Designing a minibinder for a Streptomyces PrcB family protein

The target is a protease complex subunit PrcB family protein from Streptomyces.

Target sequence: MTPRRTGEIAFDHLVKGHHCGVRVATATVVRDQETWNGLWRSVTFGSSSPSEPPAVDWASRMVVFVGIGTRNTGGYQVEITRLYEEDDAIRVYMRETCPGPRAMVTCALTHPFHAVTSARRPDHVVFDFRLEIVTRE

Starting binder: QRPLPPYRIELSVSELPDGTYLGRARVYRLDARGRPTELIEELVVEARTKQEAWQAAFEYKDEIERRLLQ

A model of the two together, with the target as the first chain:
Amino acid sequence: MTPRRTGEIAFDHLVKGHHCGVRVATATVVRDQETWNGLWRSVTFGSSSPSEPPAVDWASRMVVFVGIGTRNTGGYQVEITRLYEEDDAIRVYMRETCPGPRAMVTCALTHPFHAVTSARRPDHVVFDFRLEIVTRE
Amino acid sequence: QRPLPPYRIELSVSELPDGTYLGRARVYRLDARGRPTELIEELVVEARTKQEAWQAAFEYKDEIERRLLQ
């Protein structure tokens, strides 16, 4: 019987922002350049100067991407905060931080997102996404 | 201006064995230290896509927040 593994998984920041073309909630794992190129075209859709996707070594890495969709003001963000392994499953913890009731925010639509890289996992590994919603004081 | 009851909302989406997705929204009461304690409400929905599962979870969150702010 193979011992089961549990524990925190290290990850590295790749890119984060408040303006992107991904206007609906999206949480996904990317394992190849072609898929990443497609997602990045969505992220940069509508930009007058779309950037190239951040570089990733797909032989050893994968990308975890979260976008929470449209918010009516500034002051929101989303962050990937933990990756936690439990057997053949990885739980992705994410936090949406909302402006508090007294916050001074821009009156513009935003589309917060965050992407990180972590060690590549086989295709059979299942990912479970958890979003904690927290309001600033 | 009245303080809101202390709670934490957690949304999640999991992939099911049949390739569909389980969307979930949970509301927890917080103790005096801000730690989640009692699960006081939960929505669970099965959806064909991740996007649909997330959308259902966020719609329920909006309904919860409207109710708690009333």

Every structure and outcome here is a computer prediction, and no binding was measured.

1. Binder F58, on the first helix, rests against the target's A25, I68 and L131. What is the expected affinity change for the F58L variant? A large decrease. No reliable bound structure emerges, perhaps because leucine cannot cover this hydrophobic patch as a flat ring does. F58 stays.

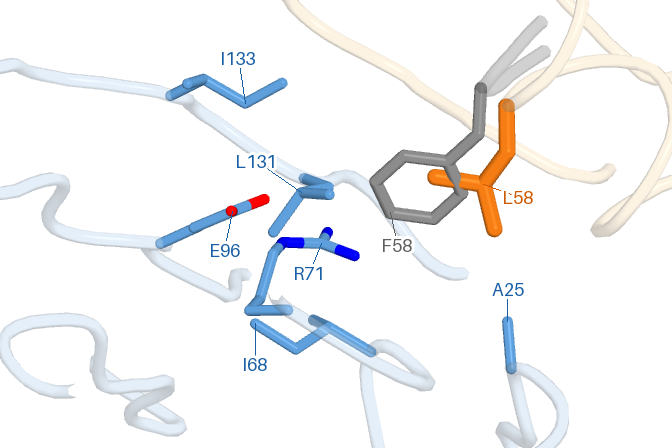
F58L near target A25, I68 and L131, with the old side chain gray, the new one orange and target residues blue. Each close-up shows one of several predicted models, with close polar atoms joined by dashes; some don't hold up in repeat predictions, and the text doesn't count them.

2. Binder E10, on the first strand, only grazes the target's R130 and L131. For the E10F variant, indicate the direction of any predicted change in binding. Sharply upward. The new ring lies against target E132, probably adding buried surface while removing a negative charge near that glutamate. This becomes the best design so far.

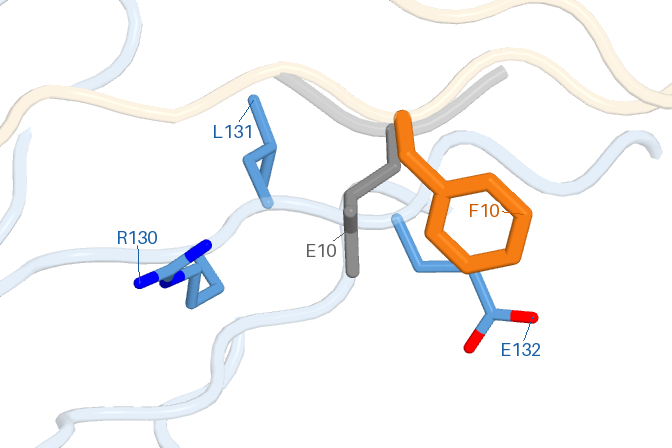
E10F beside target R130, L131 and E132.

3. On the binder, first-strand R8 contacts target V134 and forms a salt bridge with E132, second-strand R26 has no lasting contact, and helix residue Q51 touches target V24. Predict the direction in which R8M, R26Q and Q51E together shift affinity. Downward; affinity likely drops steeply. The complex becomes uncertain. Losing arginine at 8 is a plausible cause, though the swaps cannot be separated, and none is kept.

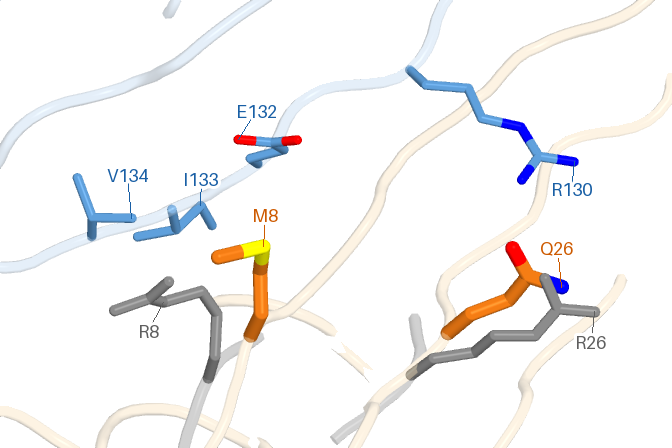
R8M and R26Q with target R130, E132 and V134.

4. Binder F10 lies against target E132, E15 skims target V126, and A47, on the third strand, makes no regular contact. For predicted binding, is the variant with F10E, E15Q and A47R an upgrade or a downgrade? A major downgrade, with no dependable binding position. Undoing the helpful phenylalanine probably contributes, although the other swaps may too. All are discarded.

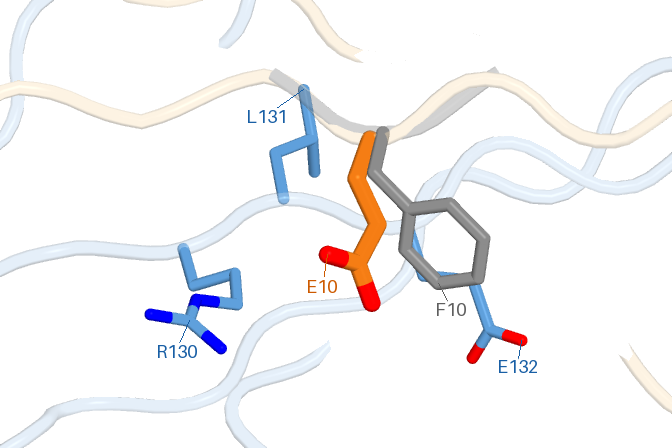
F10E beside target R130, L131 and E132.

5. Binder K61, on the helix, leans on target I133. Predict the consequence of K61R for target engagement. Probably stronger engagement. Arginine keeps that contact and adds a salt bridge to target E96, while binder L4 gains contact with target T135. The bridge seems to outweigh the nearby positive charge of target R71. The best design so far now carries E10F and K61R.

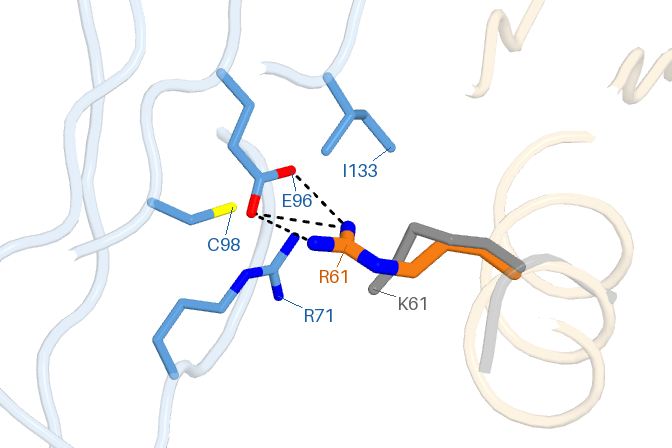
K61R among target R71, E96 and I133.

6. Binder L4, in the N-terminal loop, touches target P101, T135 and E137; V13 pairs its backbone with target F129; and R61 contacts target E96 and I133. What is the expected affinity change for L4V, V13R and R61H combined? A large decrease, with no credible complex. Histidine is probably too short and too weakly charged to replace arginine, but any of the swaps could be responsible. None is retained.

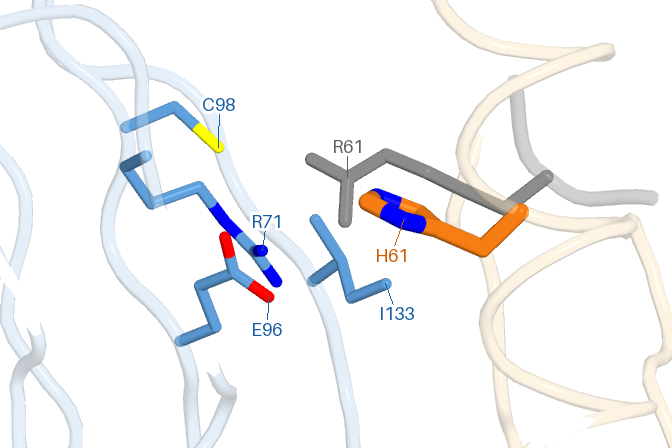
R61H among target R71, E96 and I133.

7. Binder R8 lies across target E132 and V134, pairing its charge with the former. For the R8A variant, indicate the direction of any modelled change in binding. Steeply downward. The binder no longer finds a convincing position, likely because alanine offers neither the charge nor the long contact surface. R8 stays.

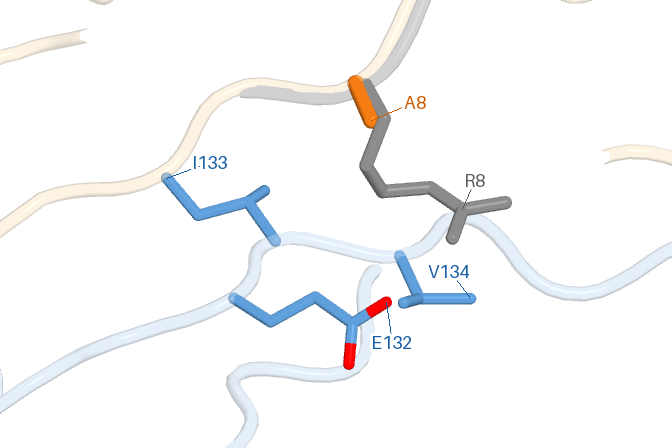
R8A laid onto the earlier design's pose, near target E132, I133 and V134.

8. Binder P6, in the N-terminal loop, has no persistent contact with the target. Predict the direction in which P6N shifts affinity. Neither direction; affinity is likely about the same. Asparagine makes no lasting contact either, which probably explains the indifference. The swap is not adopted.

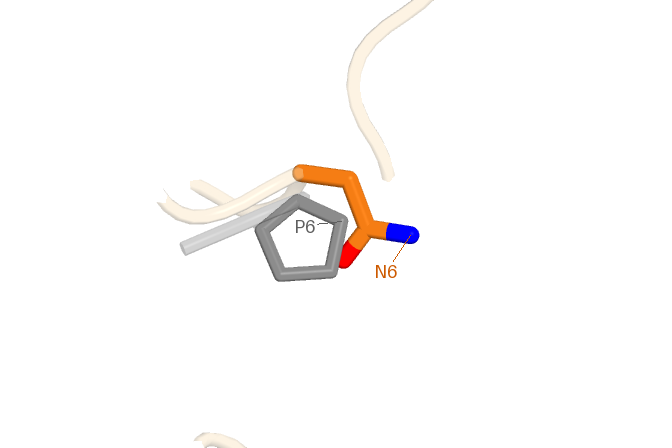
P6N, with no target residue close enough to be drawn.

9. Binder V13, on the first strand, forms a backbone hydrogen bond with target F129. For predicted binding, is the V13A variant an upgrade or a downgrade? A downgrade. The bond survives, so the contacts do not explain the loss. Valine favors strand geometry more than alanine does and may steady the pairing. V13 stays.

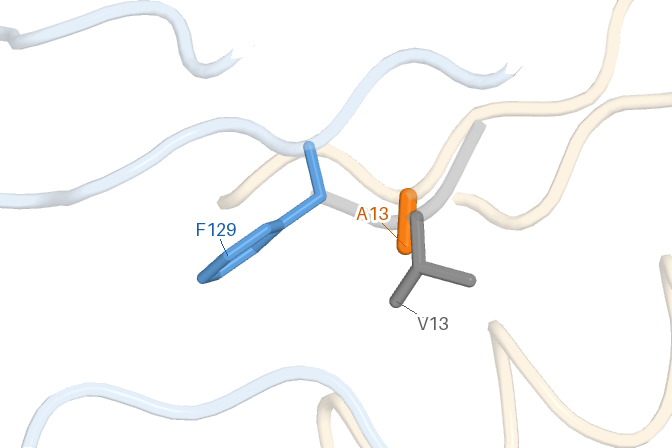
V13A beside target F129.

10. Binder S14, on the first strand, hydrogen-bonds to target D128, E15 brushes target V126 and D128, and F58 covers target A25, I68 and L131. Predict the consequence of S14Y, E15F and F58M for target engagement. Probably much weaker engagement, with no trustworthy bound structure. Losing the ring at 58 echoes F58L, though the bulky newcomers could also interfere. The variant is dropped.

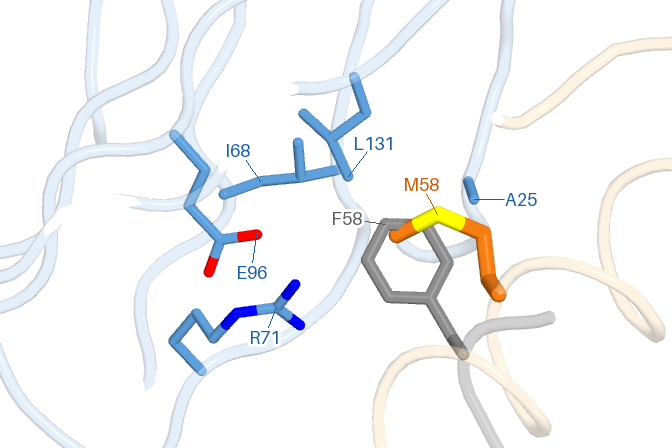
F58M near target A25, I68 and L131.

11. Binder L4 meets target P101, T135 and E137, R8 meets target E132 and V134, and F58 meets target A25, I68 and L131. What is the expected affinity change for L4E, R8Y and F58H together? A decrease. E4 loses hold, Y8 makes only glancing contact, and H58 keeps just A25. Elsewhere, binder E15 and K50 gain contact with target V126 and F129 respectively, Q51 trades target V24 for a hydrogen bond to the A25 backbone, and W54 loses target F129. The gains apparently cannot offset thinner packing at the swapped sites, and the variant is set aside.

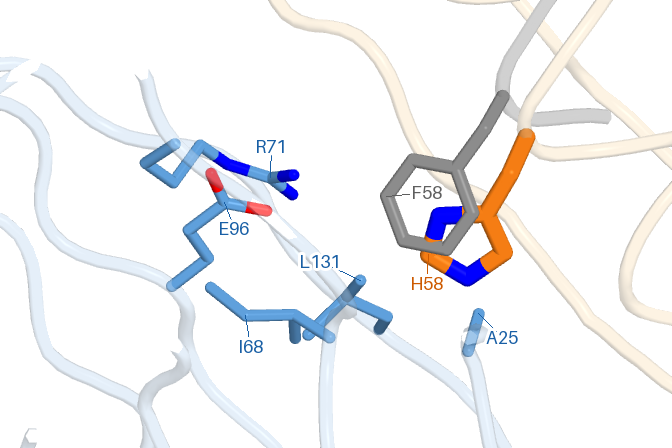
F58H near target A25, I68 and L131.

12. Binder R8 still bridges to target E132 and touches V134. For the R8Q variant, indicate the direction of any predicted change in binding. Strongly downward. Glutamine hydrogen-bonds to E132 but loses both the salt bridge and the packing. A neutral hydrogen bond seems a poor substitute for that combination, so R8 remains.

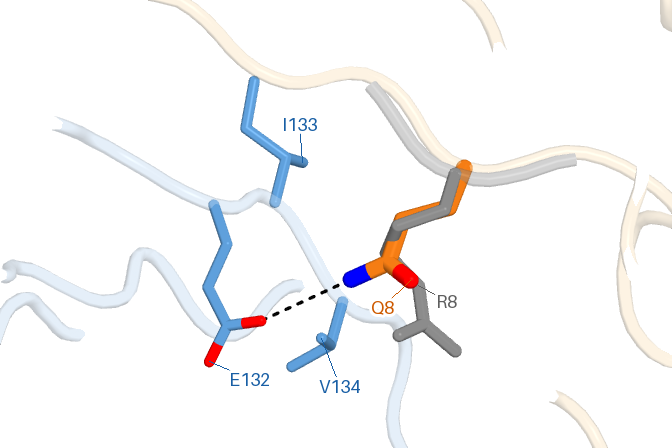
R8Q near target E132, I133 and V134.

13. Binder L11, on the first strand, bonds to the backbone of target L131 and nestles against L131 and I133. Predict the direction in which L11I shifts affinity. Downward; affinity likely drops. The same contacts remain, leaving the cause unclear, though isoleucine's branch near the backbone may fit less snugly. L11 stays.

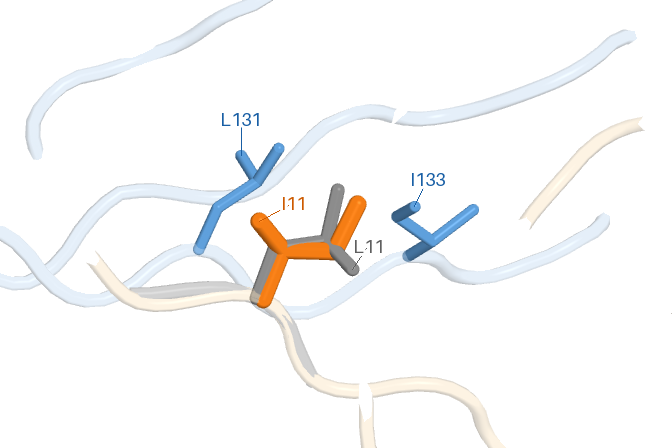
L11I against target L131 and I133.

14. Binder L4 rests on target P101, T135 and E137, F10 on target E132, and L11 on target L131 and I133. For predicted binding, is the variant with L4F, F10Y and L11W an upgrade or a downgrade? A severe downgrade, with no settled complex. Every side chain grows, and tryptophan may crowd position 11, but no swap is tested alone. None carries forward.

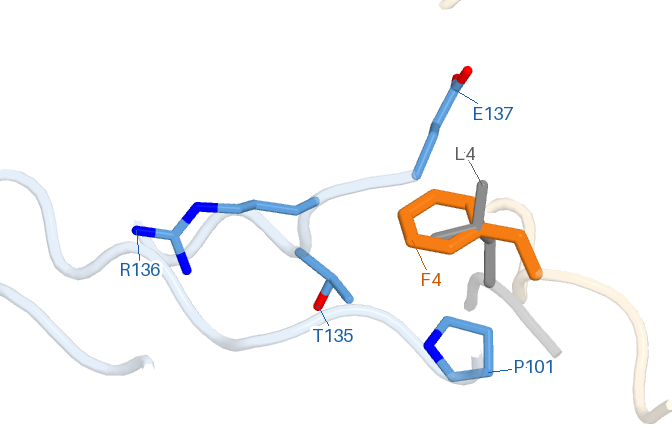
L4F near target P101, T135 and E137.

15. Binder R2, in the N-terminal loop, grazes target P101, and E15 grazes target V126 and D128. Binder W54, on the helix, spans target A25, A27, M94, F129 and L131. Predict the consequence of R2F, E15M and W54Y for target engagement. Probably far weaker engagement, and the binder's placement becomes unreliable. Position 54 is the main suspect, since tyrosine is smaller and brings a hydroxyl to a hydrophobic patch, but that is unproven. The swaps are rejected.

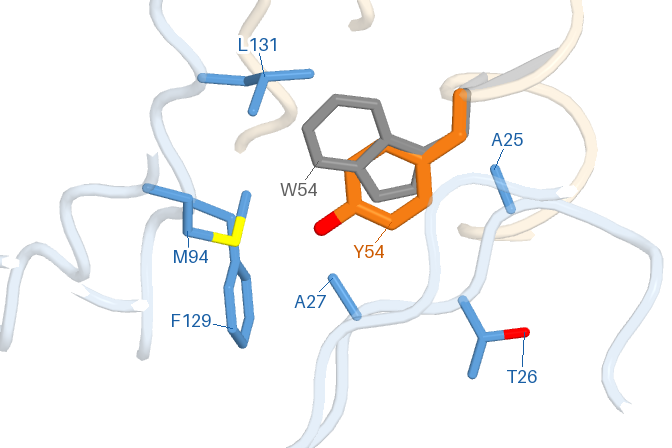
W54Y laid onto the earlier design's pose, near target A25, A27, M94, F129 and L131.

16. Binder R2 skims target P101, Q51 touches target V24, and W54 covers the patch around target M94 and F129. What is the expected affinity change for R2I, Q51M and W54I together? A large decrease, with no convincing complex. Isoleucine probably leaves much of the patch uncovered, although both variants that replace W54 also replace R2, so the blame remains uncertain. The variant is discarded.

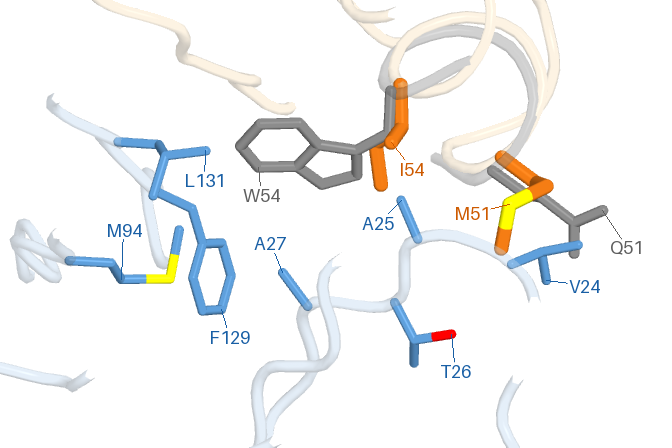
W54I and Q51M laid onto the earlier design's pose, near target V24, A25, M94 and F129.

17. Binder loop residues P3 and R33 make no sustained contact, while K50, on the helix, lightly touches target A27 and T28. For the variant with P3G, R33A and K50S, indicate the direction of any predicted change in binding. Upward. G3 brushes target P101, S50 brushes target A27, A33 stays clear, and binder F58 gains contact with target R71. A freer loop or less bulk may help the binder settle, but these small changes neither explain the gain nor single out a swap. All three join the best design so far.

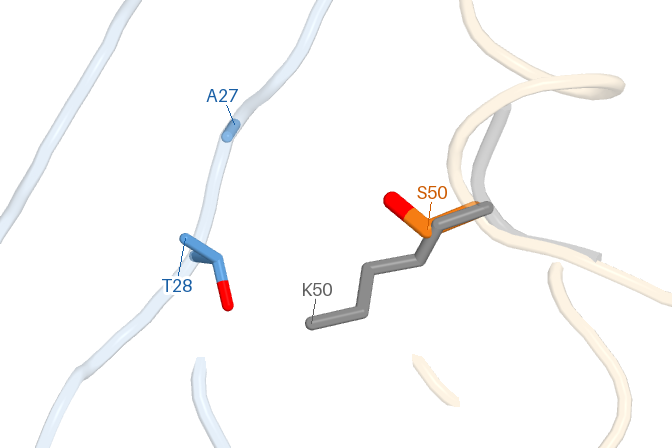
K50S beside target A27 and T28.

18. Along the binder's first strand, R8 engages target E132 and V134, I9 has backbone and packing contacts with target I133, and S14 touches target D128. Predict the direction in which R8E, I9A and S14N shift affinity. Downward; affinity likely drops. All three keep their packing partners and A9 keeps the backbone bond, but E8 now sits by the like-charged E132. Binder R61 moves away from target R71 and loses its bridge to E96, while F58 trades R71 for I133. The lost bridges probably matter, yet this variant fares less badly than R8A or R8Q did, so charge alone cannot explain position 8. It is not kept.

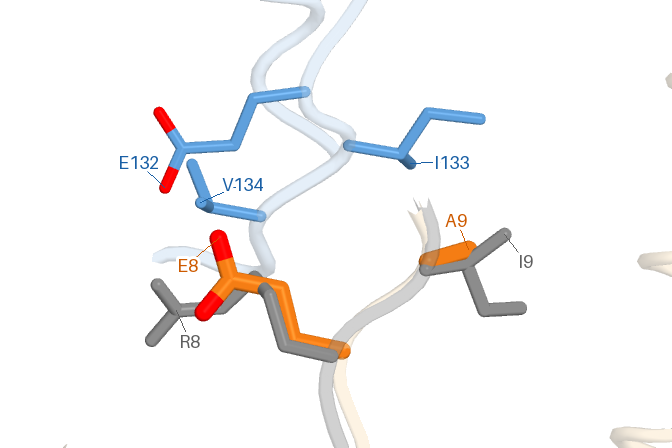
R8E and I9A near target E132, I133 and V134.

The best design overall is variant 17, carrying P3G, E10F, R33A, K50S and K61R. It has a confidently modelled interface and is predicted to bind far better than the starting binder.

Final binder: QRGLPPYRIFLSVSELPDGTYLGRARVYRLDAAGRPTELIEELVVEARTSQEAWQAAFEYRDEIERRLLQ

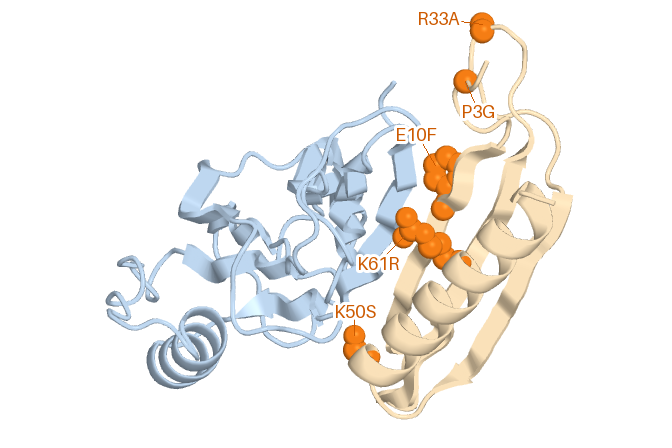
The final complex, with the target pale blue, the binder pale orange and side chains that differ from the start as orange spheres.

The predictions favor a binder strand whose positions 9, 11 and 13 pair with the backbone of target I133, L131 and F129. Along it, they prefer arginine at 8 and phenylalanine at 10, both against target E132, with leucine at 11 and valine at 13. On the helix, they favor phenylalanine at 58 over target A25, I68 and L131, and arginine at 61 to reach target E96. Tryptophan at 54, covering the patch around target M94 and F129, and leucine at 4, by target T135, also look worth keeping, though they were changed only alongside other residues. The models argue against short or neutral replacements at 8, glutamate at 10, isoleucine at 11, alanine at 13 and loss of the aromatic ring at 58.